Side-chain swaps in a minibinder against a type-4 uracil-DNA glycosylase

Target, type-4 uracil-DNA glycosylase from Desulfotomaculum copahuensis: MLYDNDCRLCPLAGLRSHIVWGEGNQKAQLMLVGEAPGAKEDLCGRPFVGAAGKLLDEVLTGAGIERKDIYITSVVKCRPPKNRMPHRVEITACSPYLAEQLRRIRPRVVVCLGLLAARHFLGPEVKISEVRGRWFELDGIKILPTFHPAAIFRGRDKLPLLKQDMEKAAREIL

Starting minibinder, 67 residues: MTREERFRERFEELYEVYKEFARRRGLKMPPREEAEKVVRKAWFGGRNSSYFAFMWELIAFIVELNR

Modelled complex:
């Protein structure tokens, strides 16, 4: 993949420490798409390495999925200040990278981790509680929205559902 | 706002962003009129498409143009 390591398409360029492009298997059948890098991701240049990332690793292991076999990225590749939600102009400016990643990798399944990722694929009106765990299809790619791992820290009742959804995604790529 | 007006507004935003994306990477950009035809087909010919469907079609055109 051809990345612009000096990208300045949006104002986050002046605020990030590192661009977090994504990582994993360039031929993965399963891609996980989060929302935006957090503080630890920004410092390391790698996706999901903070507390939410460690929880995600436990969920993946429970589903029989290894990080090396999948691809992990986010809608926005640069950290918003104070971990605020990305603005629309930032999402739009960053969107060519996710579209290119999807076309090069051609995963069978995309798991949307959280509302922003779900809305990016499925439209602005979706509500995560109504769509999680359901299959959607866009151009031959199966889309499975679910909770963002960070949501578990505010409502542990969601953990069984996140596990269930990840297991559903794992079964689809077998 | 009419469906046509929403399309126009979103297309202009999207085209300018992808033009800059292509320029910074040394890629040829499809002419605006040809890109509009492709994106319009997706917007008006699909079901309630997400913003991603627009981006998907435009990046596909850029990739094909640079083969």
């Amino acid at each position: 993949m051809l990345y612009d390591n000096d990208c300045r398409l949006c104002p986050l360029a002046g605020l990030r420490s590192h661009i977090v492009w994504g990582e994993g298997n360039q031929k993965a059948q399963l891609m996980l798409v989060g929302e935006a890098p957090g503080a630890k991701e920004d410092l390391c240049g790698r996706p999901f390495v903070g507390a939410a990332g460690k929880l995600l690793d436990e969920v993946l292991t429970g589903a029989g999925i290894e990080r090396k076999d999948i691809y992990i990225t986010s809608v926005v590749k640069c950290r918003p200040p104070k971990n605020r939600m990305p603005h629309r102009v930032e999402i739009t400016a960053c969107s060519p990278y996710l579209a290119e990643q999807l076309r090069r990798i051609r995963p069978r399944v995309v798991v949307c981790l959280g509302l922003l990722a779900a809305r990016h694929f499925l439209g602005p009106e979706v509500k995560i509680s109504e769509v999680r765990g359901r299959w959607f299809e866009l151009d031959g790619i199966k889309i499975l929205p679910t909770f963002h791992p960070a949501a578990i820290f505010r409502g542990r009742d969601k953990l069984p559902l996140l596990k269930q959804d990840m297991e559903k995604a794992a079964r689809e790529i077998l | 706002m009419t469906r046509e007006e929403r399309f126009r507004e979103r297309f202009e935003e999207l085209y300018e962003v992808y033009k800059e994306f292509a320029r910074r990477r040394g890629l040829k950009m499809p002419p605006r009129e040809e890109a509009e035809k492709v994106v319009r087909k997706a917007w008006f010919g699909g079901r309630n498409s997400s913003y991603f469907a627009f981006m998907w079609e435009l990046i596909a055109f850029i990739v094909e143009l640079n083969r």

The site on the target comprises a helical stretch from R88 to R104, the region around H120 and F121, strand residues L138 and I141 with nearby D139, and an N-terminal loop running through L2, D4 and L9. Binder helix 1 lies along that loop and target T92 to E100, while binder helix 3 sits between the helical stretch, H120 and the strands. Nothing here was made or assayed, and all structures and binding effects are computed.

Every swap is in the binder. Each design is built on and compared with the running best, initially the starting sequence.

(1) M55F is predicted to be harmful. In helix 3, the methionine rests against target S95 and H120, and the phenylalanine has the same neighbors. The contacts do not explain the loss, though a rigid ring may fit this space poorly.

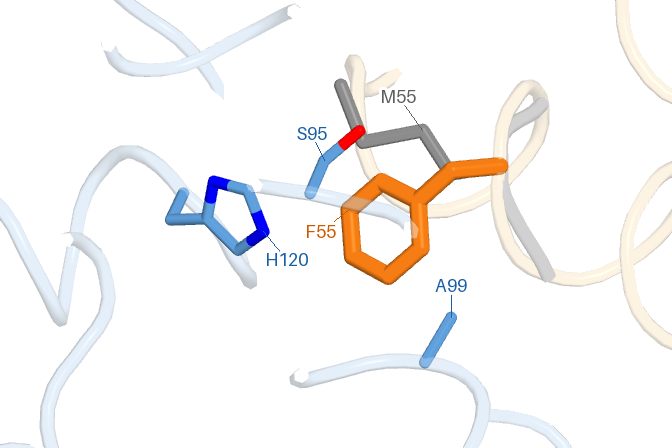
M55F beside target S95, A99 and H120, with the old side chain gray, the new one orange and target residues blue. These views use one predicted model apiece and draw its polar contacts as dashes; some don't hold up in repeat predictions, and the text doesn't count them.

(2) R47V/S50A/F52L is expected to give a weaker binder. Binder F52 nestles among target A99, L102, H120, F121 and L138, of which leucine reaches only L138. Alanine gives up the hydrogen bonds from binder S50 to the target backbone at H120 and F121, and loop position 47 has no steady contact either way. A poorly filled hydrophobic pocket is one plausible cause.

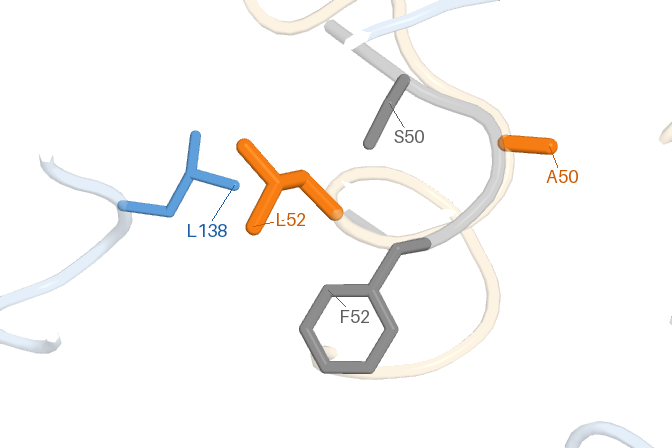
F52L and S50A with target L138, the old binder laid onto the new pose.

(3) For V17E/R24H/F52W, the predicted effect is strongly negative, and no reliable complex emerges. The swaps put a charge where binder V17 met target T92 and A93, remove the arginine paired with target D4, and enlarge the ring at position 52. Any of these could be responsible.

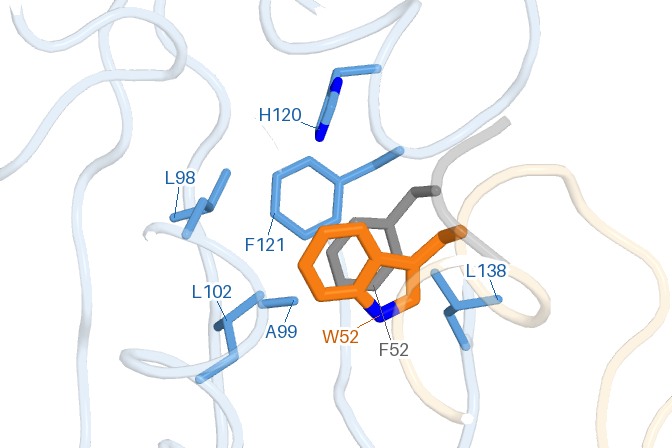
F52W with target L98, A99, L102, H120, F121 and L138.

(4) E20R is predicted to be harmless but no improvement, so it is not kept. The glutamate in helix 1 leans on target L9, which the arginine only grazes. With a nonpolar partner, the sign of the charge seems to matter little.

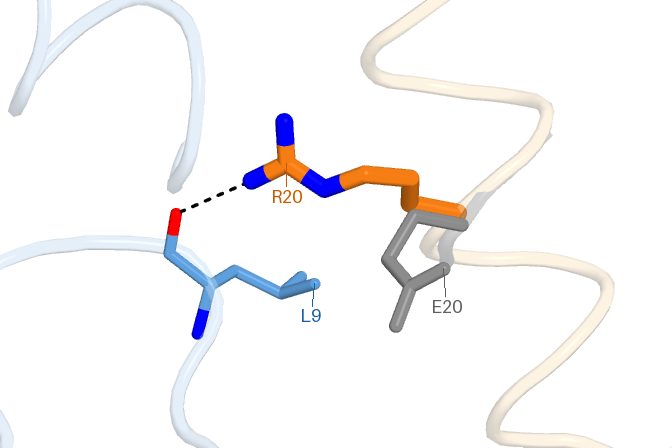
E20R next to target L9.

(5) E13M/R25Q/R47I is expected to bind more weakly. Glutamine 25 preserves the contacts with target L2 but cannot form the salt bridge to target E100. Methionine 13 still touches target T92, although binder Y51 loses its hold on that residue, and position 47 again has no steady partner. The cost cannot be assigned to one swap.

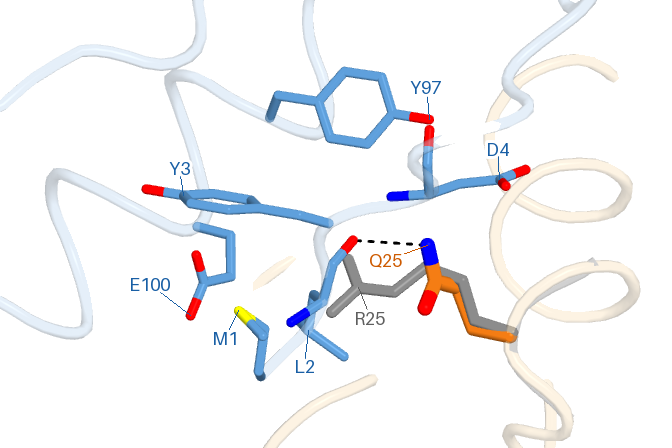
R25Q with target L2, D4, Y97 and E100 among its surroundings.

(6) E13V/E20R/F21V is predicted to be very harmful, leaving the binder's placement uncertain. Binder F21 normally spans target L9, P96 and Y97, a nonpolar patch that valine is probably too short to cover. E20R was tolerated alone, so suspicion falls on F21V, on E13V beside target T92, or on the combination.

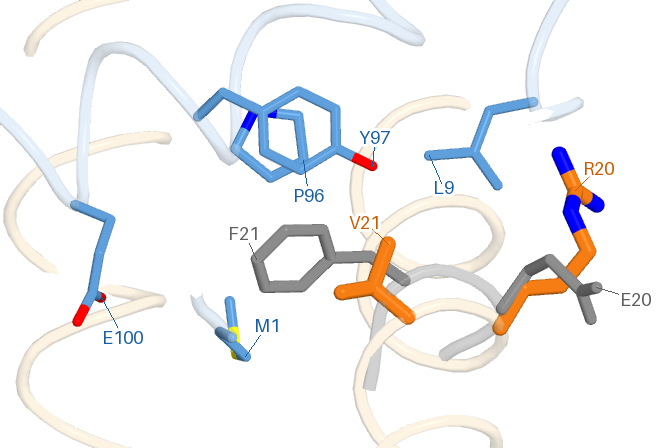
F21V and E20R with target M1, L9, P96, Y97 and E100.

(7) V17W/S50E/F52Y is expected to be a much weaker binder, and the model finds no dependable pose. Tryptophan adds bulk near target T92 and A93, glutamate replaces a serine that donated hydrogen bonds to the target backbone, and tyrosine brings a hydroxyl into a largely nonpolar pocket. Each is a possible misfit.

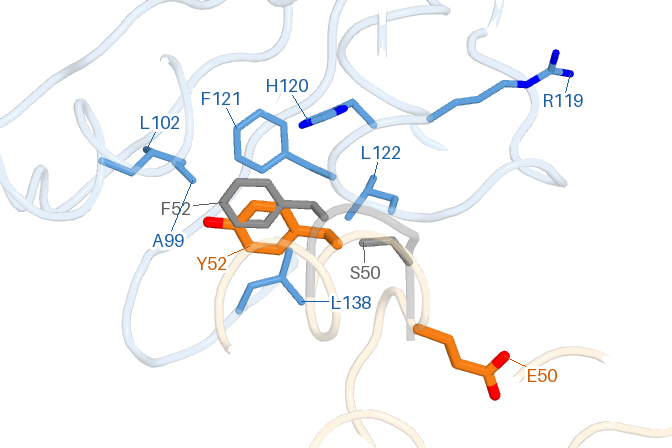
F52Y and S50E near target L102, H120, F121, L122 and L138.

(8) The predicted effect of Y18M is negative. Methionine keeps the tyrosine's contact with target P96 but drops its hydrogen bond to target S95. Helix 3 contacts also rearrange: binder F52 gains target L98, for example, while binder Y51 loses its bond to target T92. The ring may help set how both helices sit.

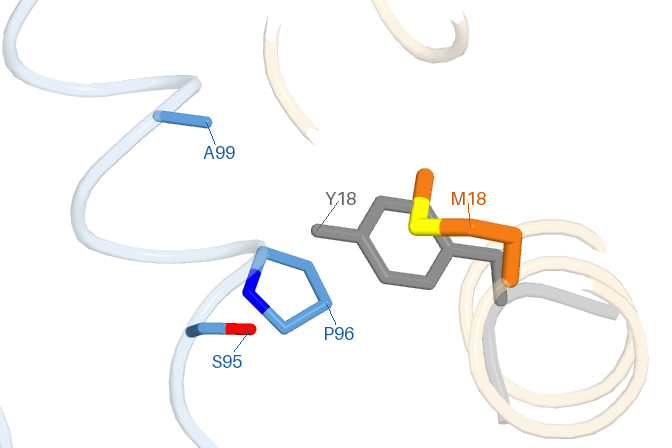
Y18M beside target S95, P96 and A99.

(9) With F21A/F52Y/I59V, the predicted effect is severely negative, and no credible complex forms. Alanine strips the ring from target L9, P96 and Y97, valine shortens the side chain lying on target A99, E100 and R103, and position 52 again gains a hydroxyl. Disturbing nonpolar packing on both helices together is probably too much.

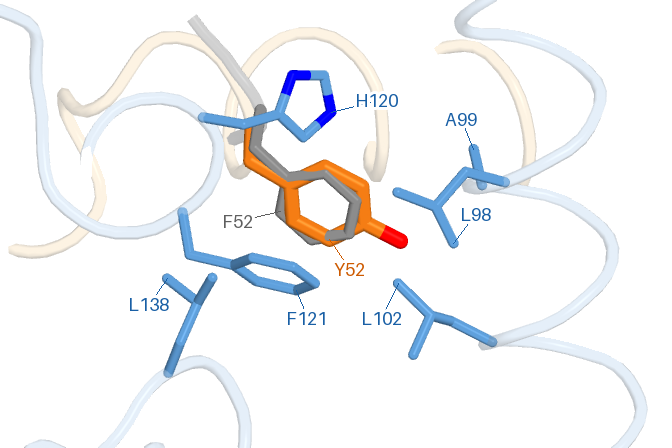
F52Y with target L98, A99, L102, H120, F121 and L138.

(10) V17N/R24K/F52S is predicted to be harmful. Serine 52 hydrogen-bonds to target H120 but no longer reaches target A99, L102 or L138. Asparagine 17 bonds to the backbone of target T92, while lysine 24 settles against target L9 and abandons the arginine's links to D4 and D6. The new polar contacts apparently fail to repay these losses.

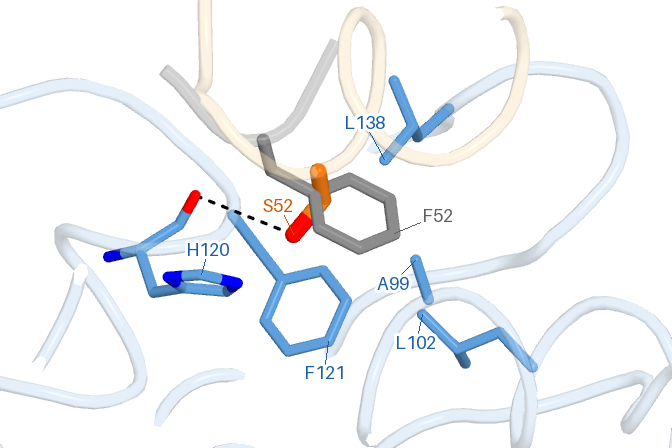
F52S with target A99, L102, H120, F121 and L138.

(11) Y18I/R24E/R25A is expected to bind far more weakly, with no trustworthy pose. It removes the ring over target P96 and both binder arginines that paired with target D4 and E100. Placing glutamate near D4 may also turn attraction into repulsion.

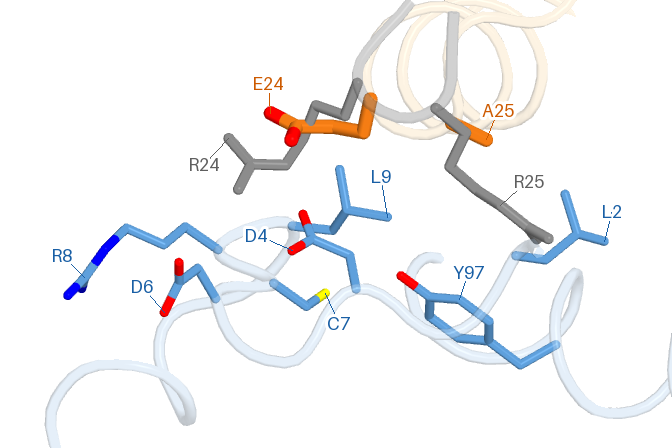
R24E and R25A near target L2, D4, D6, L9 and Y97.

(12) For E13R/F21L/E57R, the predicted effect is negative. Arginine 57 turns a like-charge pairing with target D139 into a salt bridge, but arginine 13 now faces the positive target R88. Leucine 21 retains the phenylalanine's partners, yet binder Y18 and R25 lose their bonds to target S95 and E100. Charge repulsion or a less snug helix 1 could account for the result.

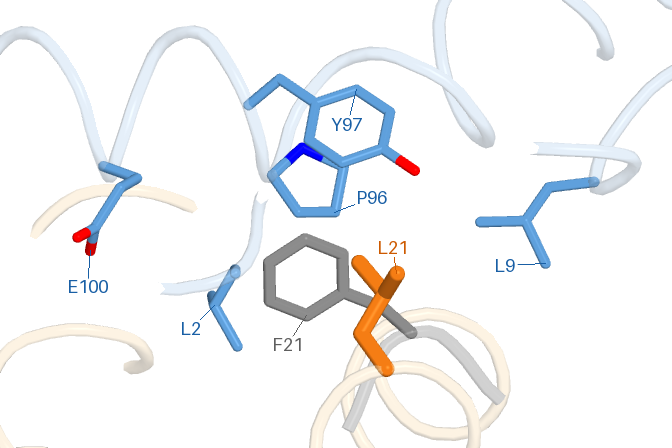
F21L with target L2, L9, P96, Y97 and E100.

(13) Y18F/S50G/M55I is predicted to be harmless, without a gain, and the running best stands. Phenylalanine 18 stays on target P96 with no bond to S95, glycine 50 forfeits the serine's hydrogen bonds, and isoleucine 55 touches target S95 but not H120. Compared with Y18M, this suggests that the ring at position 18 matters more than its hydroxyl.

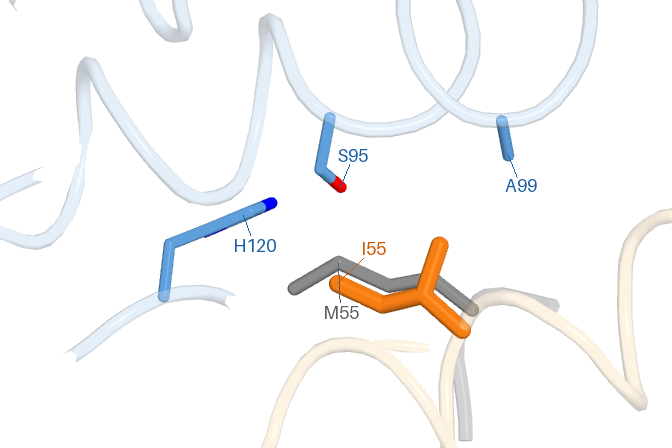
M55I beside target S95, A99 and H120.

(14) S50A/M55S/V63L is expected to be a stronger binder and becomes the running best. Serine 55 hydrogen-bonds to target S95, where methionine only made nonpolar contact. Leucine 63 brushes target E100, R103 and R104, whereas valine had no steady contact, and alanine 50 lets go of the target. A small polar residue may suit position 55, but no swap is isolated.

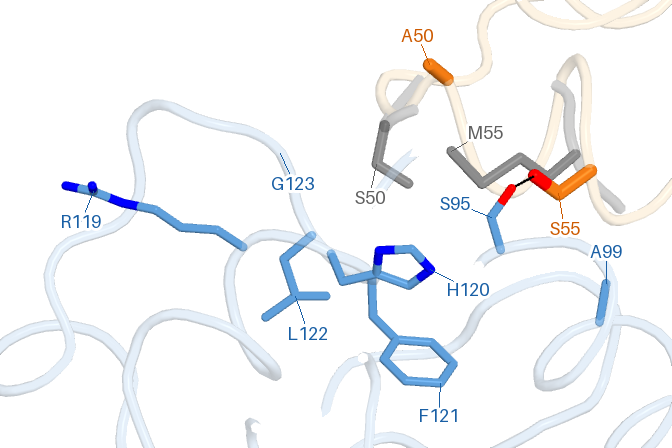
M55S and S50A near target S95, A99, H120, F121 and L122.

(15) E57K has a neutral predicted effect and is not carried forward. Lysine removes the negative charge near target D139 but only skims D139 and R103, while binder R47 loses a salt bridge to D139 present in the running best. The two changes may cancel.

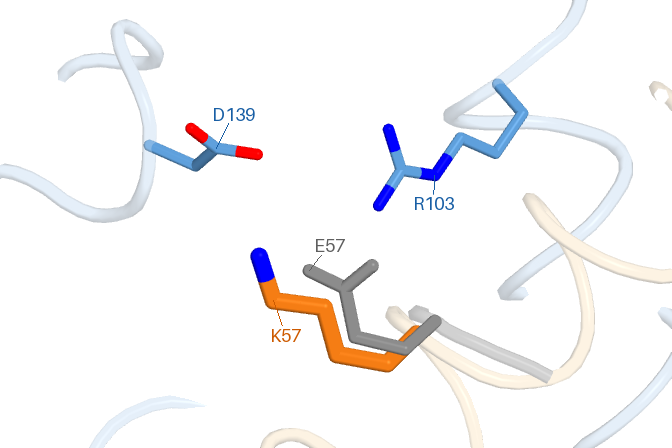
E57K with target R103 and D139.

(16) A60I is predicted to be very harmful. The alanine sits against target R103, which the larger isoleucine hardly meets. Binder W56 also loses its backbone hydrogen bond to R103 and its packing against target D139 and I141. The branched side chain probably prevents helix 3 from seating closely.

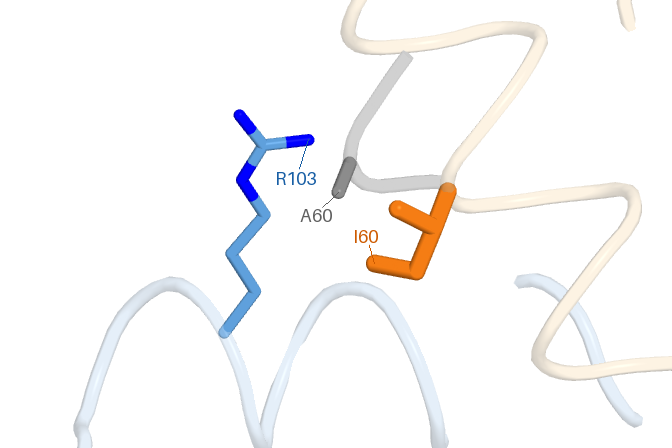
A60I next to target R103.

(17) L14T is predicted to be helpful, and this design takes over as the running best. The leucine in helix 1 presses against target T92, while threonine makes only glancing contact, and the salt bridge from binder R47 to target D139 disappears. These losses do not explain the gain, though a smaller, more polar residue may sit more comfortably here.

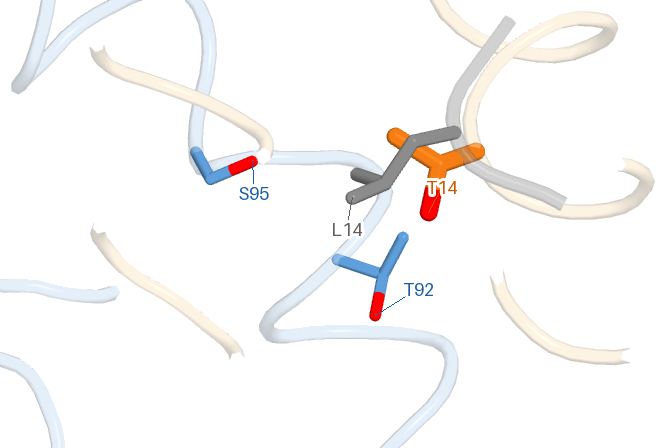
L14T beside target T92 and S95.

(18) R24N/R25M/L63I is expected to bind about as well as the running best, which is retained. The salt bridges to target D4 and E100 both vanish, as does the like-charge approach of binder R25 to target R104. Methionine 25 instead lies along target L2, Y3 and D4, binder F21 and L27 also reach L2, and isoleucine 63 stays peripheral. Nonpolar packing seems able to replace the charge pairs.

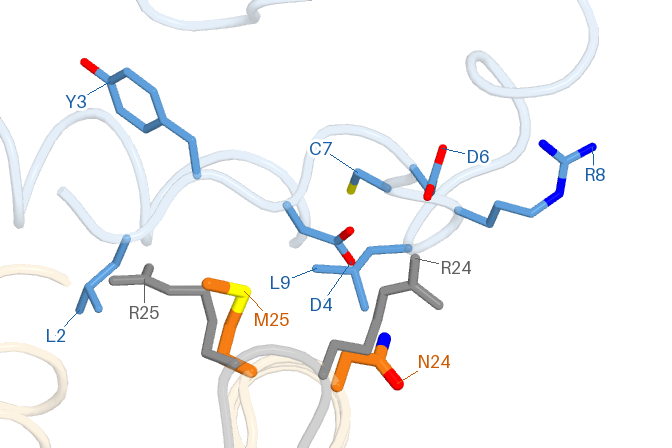
R25M and R24N with target L2, Y3, D4, D6 and L9 among their surroundings.

The best design overall is design 17, carrying L14T/S50A/M55S/V63L. It is expected to be a much stronger binder than the start, and its interface is modelled with confidence.

Final sequence: MTREERFRERFEETYEVYKEFARRRGLKMPPREEAEKVVRKAWFGGRNSAYFAFSWELIAFILELNR

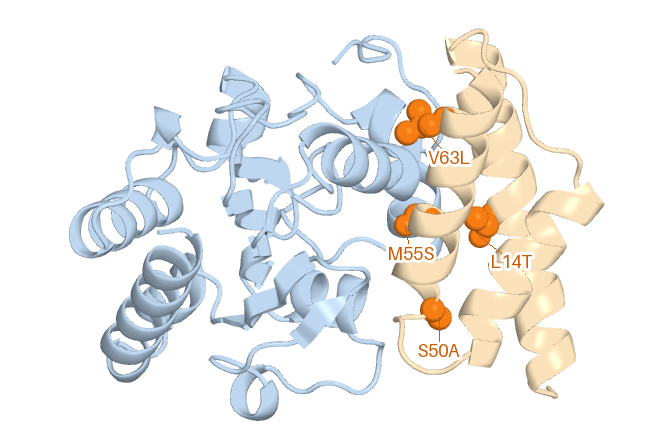
The whole final complex, with the target pale blue, the binder pale orange and side chains that differ from the start as orange spheres.

The predictions favor a nonpolar core shared between the two helices. On helix 3, binder F52 fills the pocket at target L102, H120, F121 and L138, W56 covers target L102, R103, D139 and I141, and I59 lies over target P96, A99 and E100. On helix 1, binder F21 covers target L9, P96 and Y97, with a ring at position 18 against P96 and V17 against A93. Every design replacing F21 or F52 is predicted to be weaker, although each carried other swaps, and W56 was never varied.

Beside this core, the predictions favor small side chains: alanine at binder position 60, threonine at 14 and, in company with A50 and L63, serine at 55. The rim is more flexible. Binder R24 and R25 pair with target D4 and E100, but packing against the target's N-terminal loop can apparently substitute, and positive charge is tolerated at binder positions 20 and 57 without predicted benefit. The clearest things to avoid are isoleucine at 60, phenylalanine at 55 and methionine at 18. With less certainty, the predictions also disfavor shrinking F21, resizing F52 or making it polar, and placing like charges opposite target D4 or R88.